The target is a DUF4325 domain-containing protein from Alphaproteobacteria.

Target sequence: MTEAIRISIAEDFSAYPIGRDETDSVESNGKKFRVEFLAPALEQAKADGTQVIVSFEGVESFGSSFLEEAFGGLVRKEGWKSSDLKKFMKIDYDWPGYARFERRLWKHVESAKPDN

The binder is an antibody Fv, which starts as: VH: DVQLQESGPSLVKPSQTLSLTCSVTGDSVSRGSWSWIRKFPGNRLEYMGYVTYSGVTFYNPSLKSRISITRDTSKNQYYLDLNSVTTEDTATYYCANRSLDYWGQGTLVTVSA VL: DIVLTQSPATLSVTPGNSVSLSCRASQSVDDLLHWYQQKSHESPRLLIKYASERESGIPSRFRGRGRGTRFRLSINSVETEDFGMYFCQQDETIIATFGGGTKLEIK

The site centers on the target's Asp92 to Arg103, a stretch that runs from a strand through a loop into a helix. Beside it lie a loop carrying Glu57 and Glu60, strand residues Ser8 and Ser55, and helix residue Glu11.

Binder residues are marked VH or VL, and unmarked residues belong to the target. Numbering is sequential along each chain, not by an antibody scheme. All structures are modeled, and every verdict on binding is a prediction drawn from them, not a measurement. Each variant is compared with the reference, the best design so far.

## Variant 1: VH position 58

Problem: What does VH Phe58→Tyr, in CDR-H2, do to the starting design?

Solution: The predicted effect is strongly negative, and the swap is dropped. VH Phe58 only grazes Gly58 and Glu60, yet with tyrosine the complex cannot be modeled reliably. Such faint contacts do not explain why an added hydroxyl costs so much.

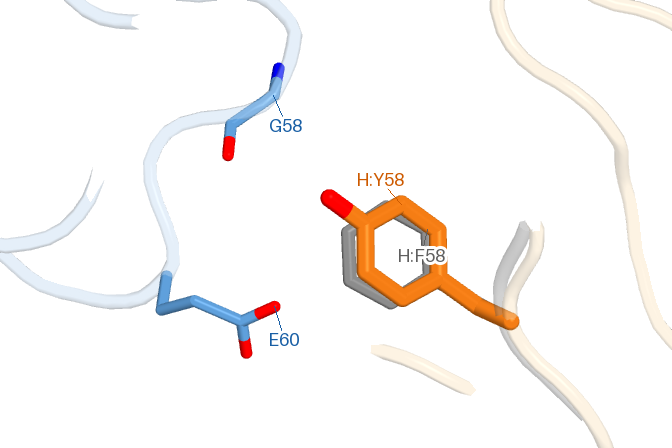
VH Phe58→Tyr is laid onto the reference pose, with the old side chain gray, the new one orange, and target Gly58 and Glu60 blue. Only one of the repeated predictions is pictured each time, with dashes for its possible hydrogen bonds; the text follows the consensus of the predictions, so the two can differ.

## Variant 2: VH position 50

Problem: How does VH Tyr50→Phe, which removes a hydroxyl from CDR-H2, fare?

Solution: It has a large negative predicted effect, so the reference stands. VH Tyr50 lightly brushes Glu57 and Trp95, while the variant has no dependable placement. The hydroxyl may suit this partly polar spot, but it shows no hydrogen bond to the target that would explain the loss.

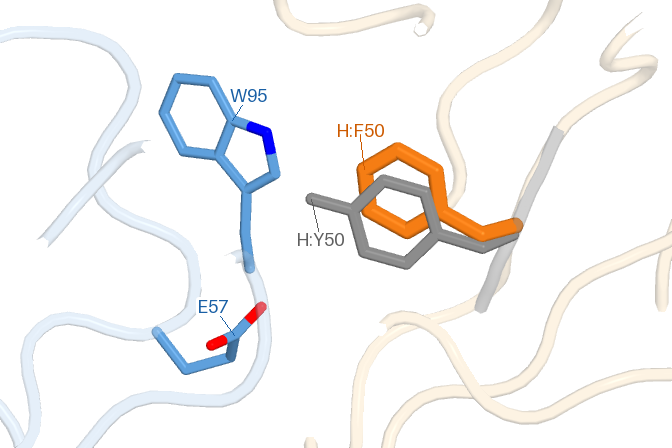
VH Tyr50→Phe is overlaid on the reference pose beside target Glu57 and Trp95.

## Variant 3: VL position 94

Problem: What follows from shortening a CDR-L3 side chain with VL Ile94→Val?

Solution: The predicted effect is neutral, and isoleucine stays. Both side chains rest against Trp95, suggesting that the extra carbon adds little. Elsewhere, hydrogen bonds disappear from VH Tyr53 to Ser55, VH Ser54 to Glu11, and VL Tyr50 to the Pro96 backbone, and VH Arg31 nears the like-charged Arg6, all without evident net cost.

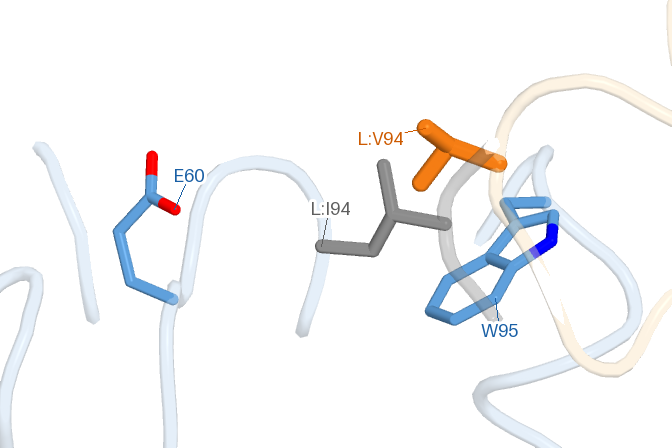
VL Ile94→Val appears with target Glu60 and Trp95.

## Variant 4: VH position 98

Problem: In CDR-H3, what is the effect of VH Arg98→Ile?

Solution: The prediction is strongly negative, and arginine is retained. VH Arg98 lies against Asp94 and Trp95; with isoleucine, no convincing complex emerges. A long, positive side chain plausibly suits an acid next to an aromatic ring, whereas branched isoleucine offers neither the reach nor the charge.

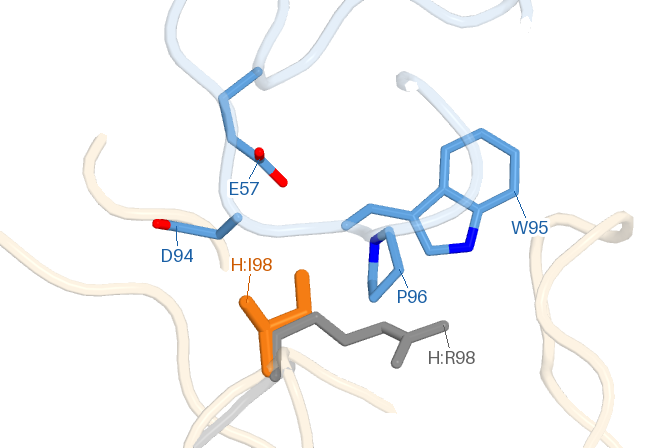
VH Arg98→Ile is placed on the reference pose near target Glu57, Asp94, Trp95 and Pro96.

## Variant 5: VL position 32

Problem: VL Leu32→Ile exchanges one isomer for another in CDR-L1. What happens?

Solution: The predicted effect is negative, so leucine remains. VL Leu32 sits against Gly97, and the variant's placement is uncertain. Because glycine leaves the helix backbone exposed, the fit there may depend on shape, which changes when the branch moves closer to the binder's main chain.

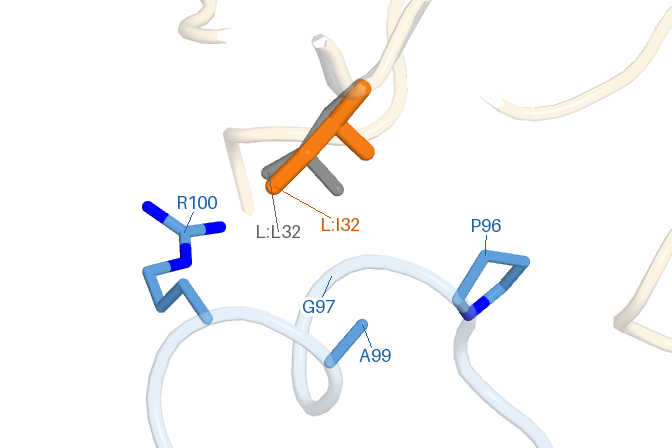
VL Leu32→Ile is overlaid on the reference pose with target Pro96, Gly97, Ala99 and Arg100.

## Variant 6: VL position 91

Problem: How does the design respond to VL Asp91→Gly in CDR-L3?

Solution: A strongly negative effect is predicted, and the swap is discarded. VL Asp91 hydrogen-bonds to Trp95, nestles against Trp95 and Pro96, and bonds through its backbone to Arg100. The glycine variant finds no reliable pose. Removing the side chain probably takes support from Trp95 and may also loosen the binder's loop.

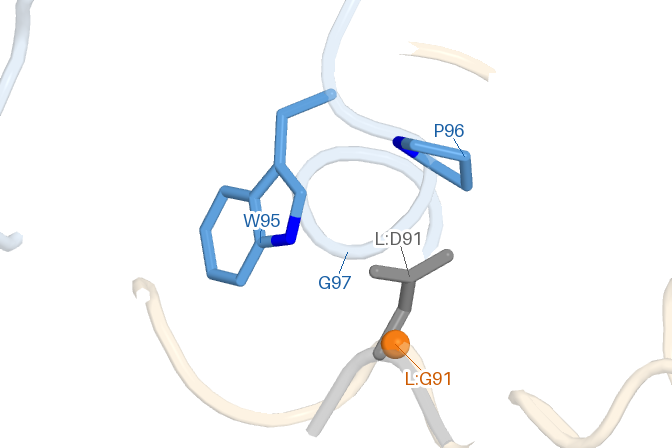
VL Asp91→Gly is laid onto the reference pose by target Trp95, Pro96 and Gly97.

## Variant 7: VH position 32

Problem: What does VH Gly32→Arg do in CDR-H1?

Solution: The predicted effect is strongly positive, and this variant becomes the reference. VH Gly32 scarcely reaches Asp94. Arginine lies along that residue and forms salt bridges with Asp92 and Asp94. The gain likely comes from giving this acidic patch a positive partner long enough to span it.

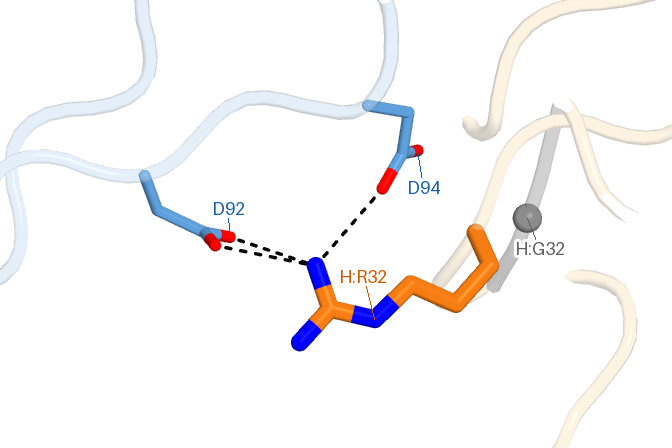
VH Gly32→Arg is shown with target Asp92 and Asp94.

## Variant 8: VH position 99

Problem: What comes of adding a ring to CDR-H3 with VH Ser99→Tyr?

Solution: The swap is strongly negative in the prediction and is not kept. VH Ser99 hydrogen-bonds to the backbone of Asp94, whereas the tyrosine variant cannot be placed with confidence. A serine that close to the target's main chain probably leaves too little room for a ring.

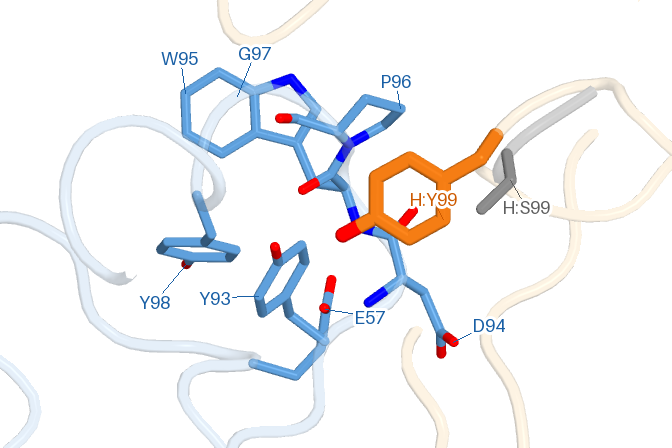
VH Ser99→Tyr is set on the reference pose among target Glu57 and Tyr93 through Tyr98.

## Variant 9: VL position 94

Problem: What comes of adding a ring to CDR-L3 with VL Ile94→Phe?

Solution: A large positive predicted effect makes this the new reference. VL Ile94 leans on Trp95; phenylalanine keeps that contact and extends to Glu60 and Tyr98. The broad ring seems to cover this aromatic patch more fully than isoleucine or valine can. Meanwhile, VH Ser33 gains a hydrogen bond to Glu57, and VL Asp91 loses a backbone hydrogen bond to Trp95.

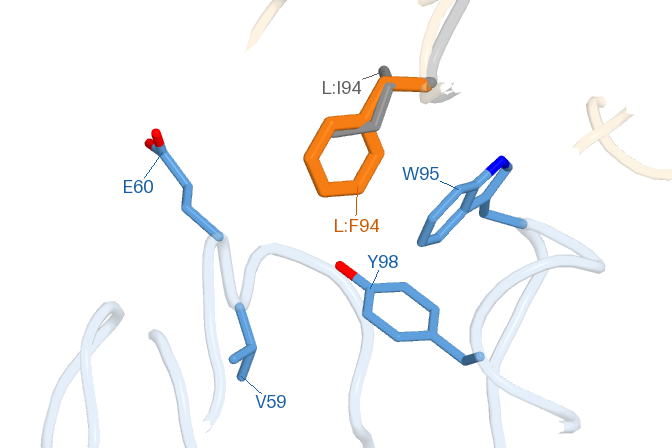
VL Ile94→Phe appears with target Val59, Glu60, Trp95 and Tyr98.

## Variant 10: VH position 58

Problem: How does VH Phe58→Lys, which puts a charge in CDR-H2, compare with the reference?

Solution: Its predicted effect is positive, and it is carried forward. VH Phe58 has no lasting target contact in the reference, while lysine forms a salt bridge with Glu60, the likely source of the gain.

Other contacts shift too. VH Ser99 trades its bond to the Asp94 backbone for contact with Pro96, VL Leu32 reaches Arg100, and VL Asp91 gains a hydrogen bond to Trp95. VH Thr52 leaves Glu57, and the VL Thr93 backbone releases Trp95.

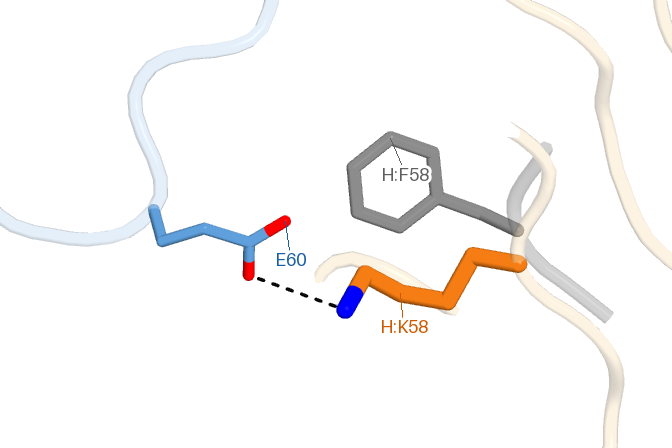
VH Phe58→Lys is shown beside target Glu60.

## Variant 11: VL position 94

Problem: With VH Lys58 in place, what does the reversion VL Phe94→Ile do?

Solution: The predicted effect is negative, so phenylalanine stays. Isoleucine holds on to Trp95 but gives up Glu60 and Tyr98. This supports the inference that the ring's wider coverage matters, even when VH Lys58 also engages Glu60.

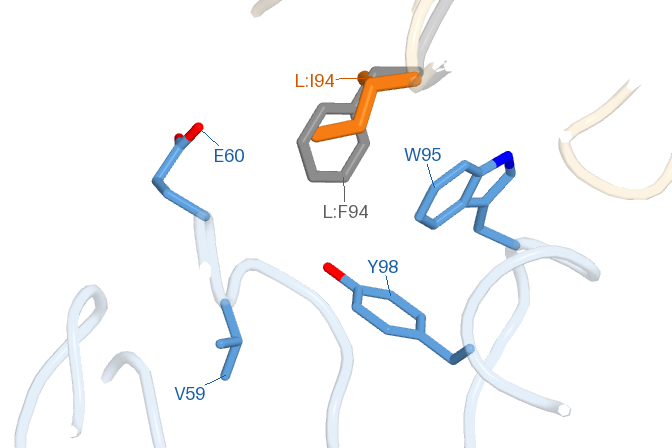
VL Phe94→Ile is drawn with target Val59, Glu60, Trp95 and Tyr98.

## Variant 12: VH position 53

Problem: What happens when VH Tyr53→Ser shrinks a CDR-H2 side chain?

Solution: Essentially no effect is predicted, and the reference is unchanged. VH Tyr53 hydrogen-bonds to Ser8 and rests on Glu11 and Glu57, while serine makes no persistent contact. The VL Asp91 backbone bond to Arg100 and the VL Phe94 contact with Tyr98 also lapse. The contacts do not explain this tolerance, though they suggest that the tyrosine contributes little overall.

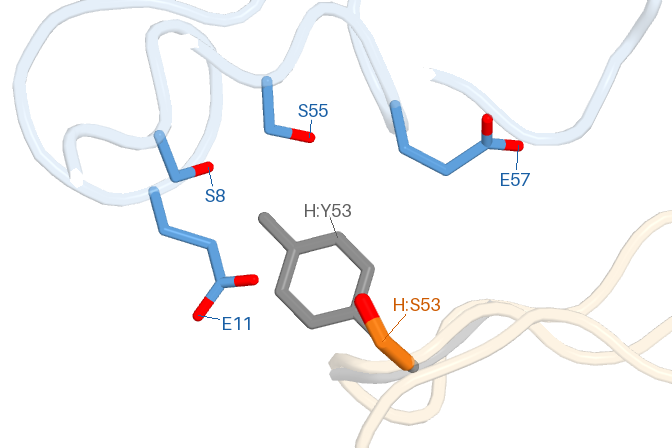
VH Tyr53→Ser appears with target Ser8, Glu11, Ser55 and Glu57.

## Variant 13: VL position 31

Problem: VL Asp31→Gly removes a charge from CDR-L1. What is the result?

Solution: The predicted effect is neutral, and the swap is not adopted. VL Asp31 forms a salt bridge with Arg103, and glycine has no stable contact to replace it. The bridge may be worth little because it lies toward the site's edge, where water can compete for both charges.

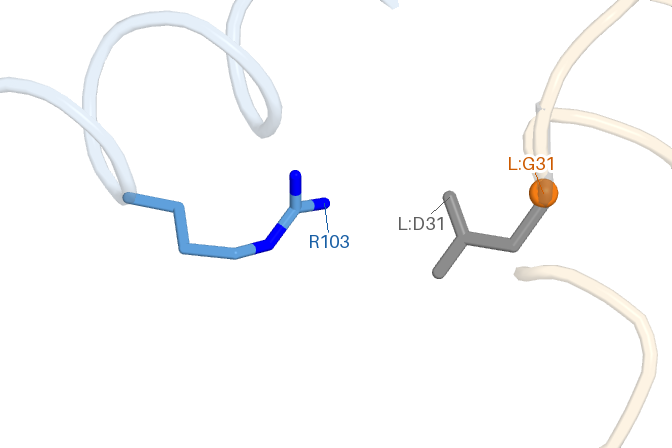
VL Asp31→Gly is shown beside target Arg103.

## Variant 14: VL position 32

Problem: VL Leu32→Glu adds a charge to CDR-L1. What is the result?

Solution: Here the predicted effect is strongly negative, and leucine is kept. VL Leu32 now presses against Gly97 and Arg100. Glutamate might seem a natural partner for that arginine, but the variant yields no trustworthy pose. Burying a charge against Gly97 is probably costly; together with the isoleucine result, this suggests that both shape and nonpolar character count.

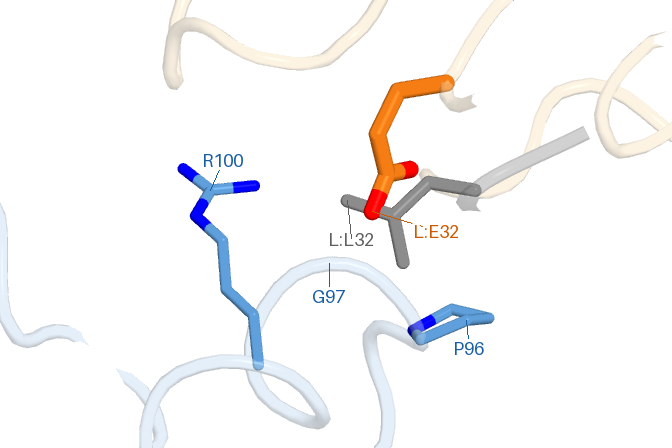
VL Leu32→Glu is overlaid on the reference pose near target Pro96, Gly97 and Arg100.

## Variant 15: VL position 50

Problem: How does VL Tyr50→Met fare in CDR-L2?

Solution: The prediction hardly moves, so tyrosine remains. VL Tyr50 hydrogen-bonds to the Pro96 backbone and lies against Pro96 and Ala99; methionine merely skims these and Arg103. VL Asp30 gains a salt bridge with Arg103, while VL Arg67 brings a like charge close to it. These gains and losses may roughly cancel.

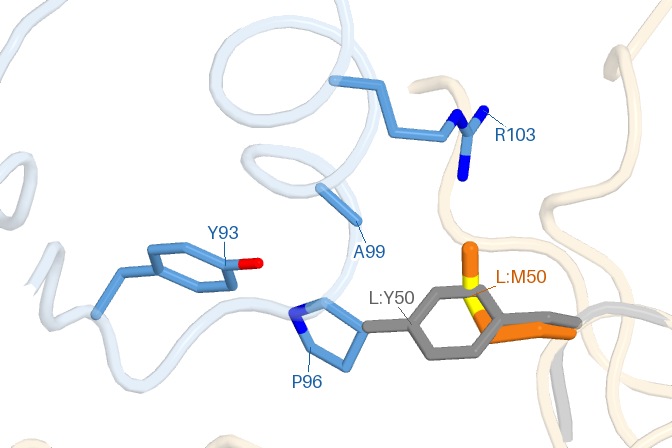
VL Tyr50→Met is drawn with target Tyr93, Pro96, Ala99 and Arg103.

## Variant 16: VH position 32

Problem: What is the effect of VH Arg32→His in CDR-H1?

Solution: It is predicted to be neutral, and arginine stays. Histidine gives up the salt bridges with Asp92 and Asp94, but still lies against Asp94 and hydrogen-bonds to it. This refines the earlier reading: the advantage over glycine may owe more to a snug polar contact with Asp94 than to a full positive charge.

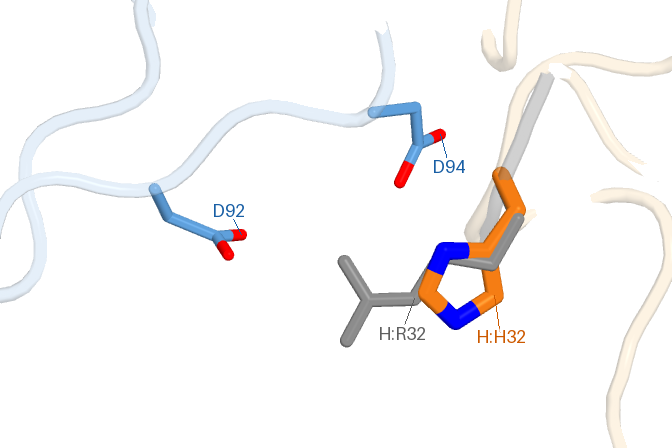
VH Arg32→His appears with target Asp92 and Asp94.

## What the target wants

The best design overall carries VH Gly32→Arg / VH Phe58→Lys / VL Ile94→Phe. Relative to the start, the predicted effect is strongly positive, and the interface is modeled with confidence.

Final sequence: VH: DVQLQESGPSLVKPSQTLSLTCSVTGDSVSRRSWSWIRKFPGNRLEYMGYVTYSGVTKYNPSLKSRISITRDTSKNQYYLDLNSVTTEDTATYYCANRSLDYWGQGTLVTVSA VL: DIVLTQSPATLSVTPGNSVSLSCRASQSVDDLLHWYQQKSHESPRLLIKYASERESGIPSRFRGRGRGTRFRLSINSVETEDFGMYFCQQDETFIATFGGGTKLEIK

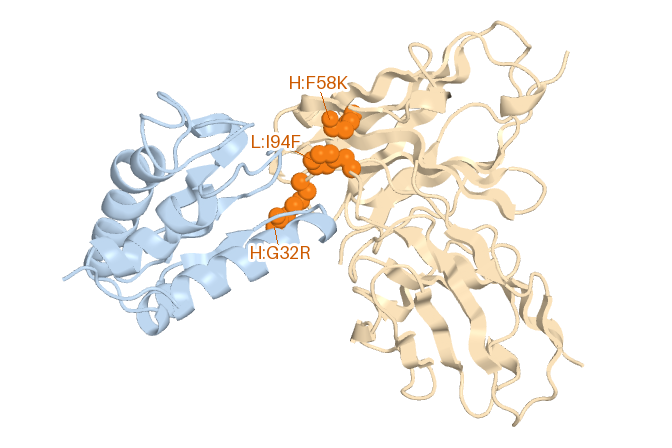
The final complex shows the target in pale blue and the binder in pale orange, with side chains that differ from the start as orange spheres.

The predictions favor a binder that surrounds the Asp94 and Trp95 loop and engages the nearby acids. That means arginine or histidine at VH 32 to bond with Asp94, lysine at VH 58 to pair with Glu60, and phenylalanine at VL 94 to cover Trp95 and its neighbors. VH Arg98, VL Asp91, a small VH Ser99 and a nonpolar VL Leu32 appear to carry the core, and VH Tyr50 is worth keeping despite its light contacts. VH 53, VL 31 and VL 50 each tolerate the swap tried, so a visible bond need not be an important one.

The predictions disfavor bulk at VH 99, isoleucine at VH 98, glycine at VL 91, an acid or altered branching at VL 32, phenylalanine at VH 50 and tyrosine at VH 58.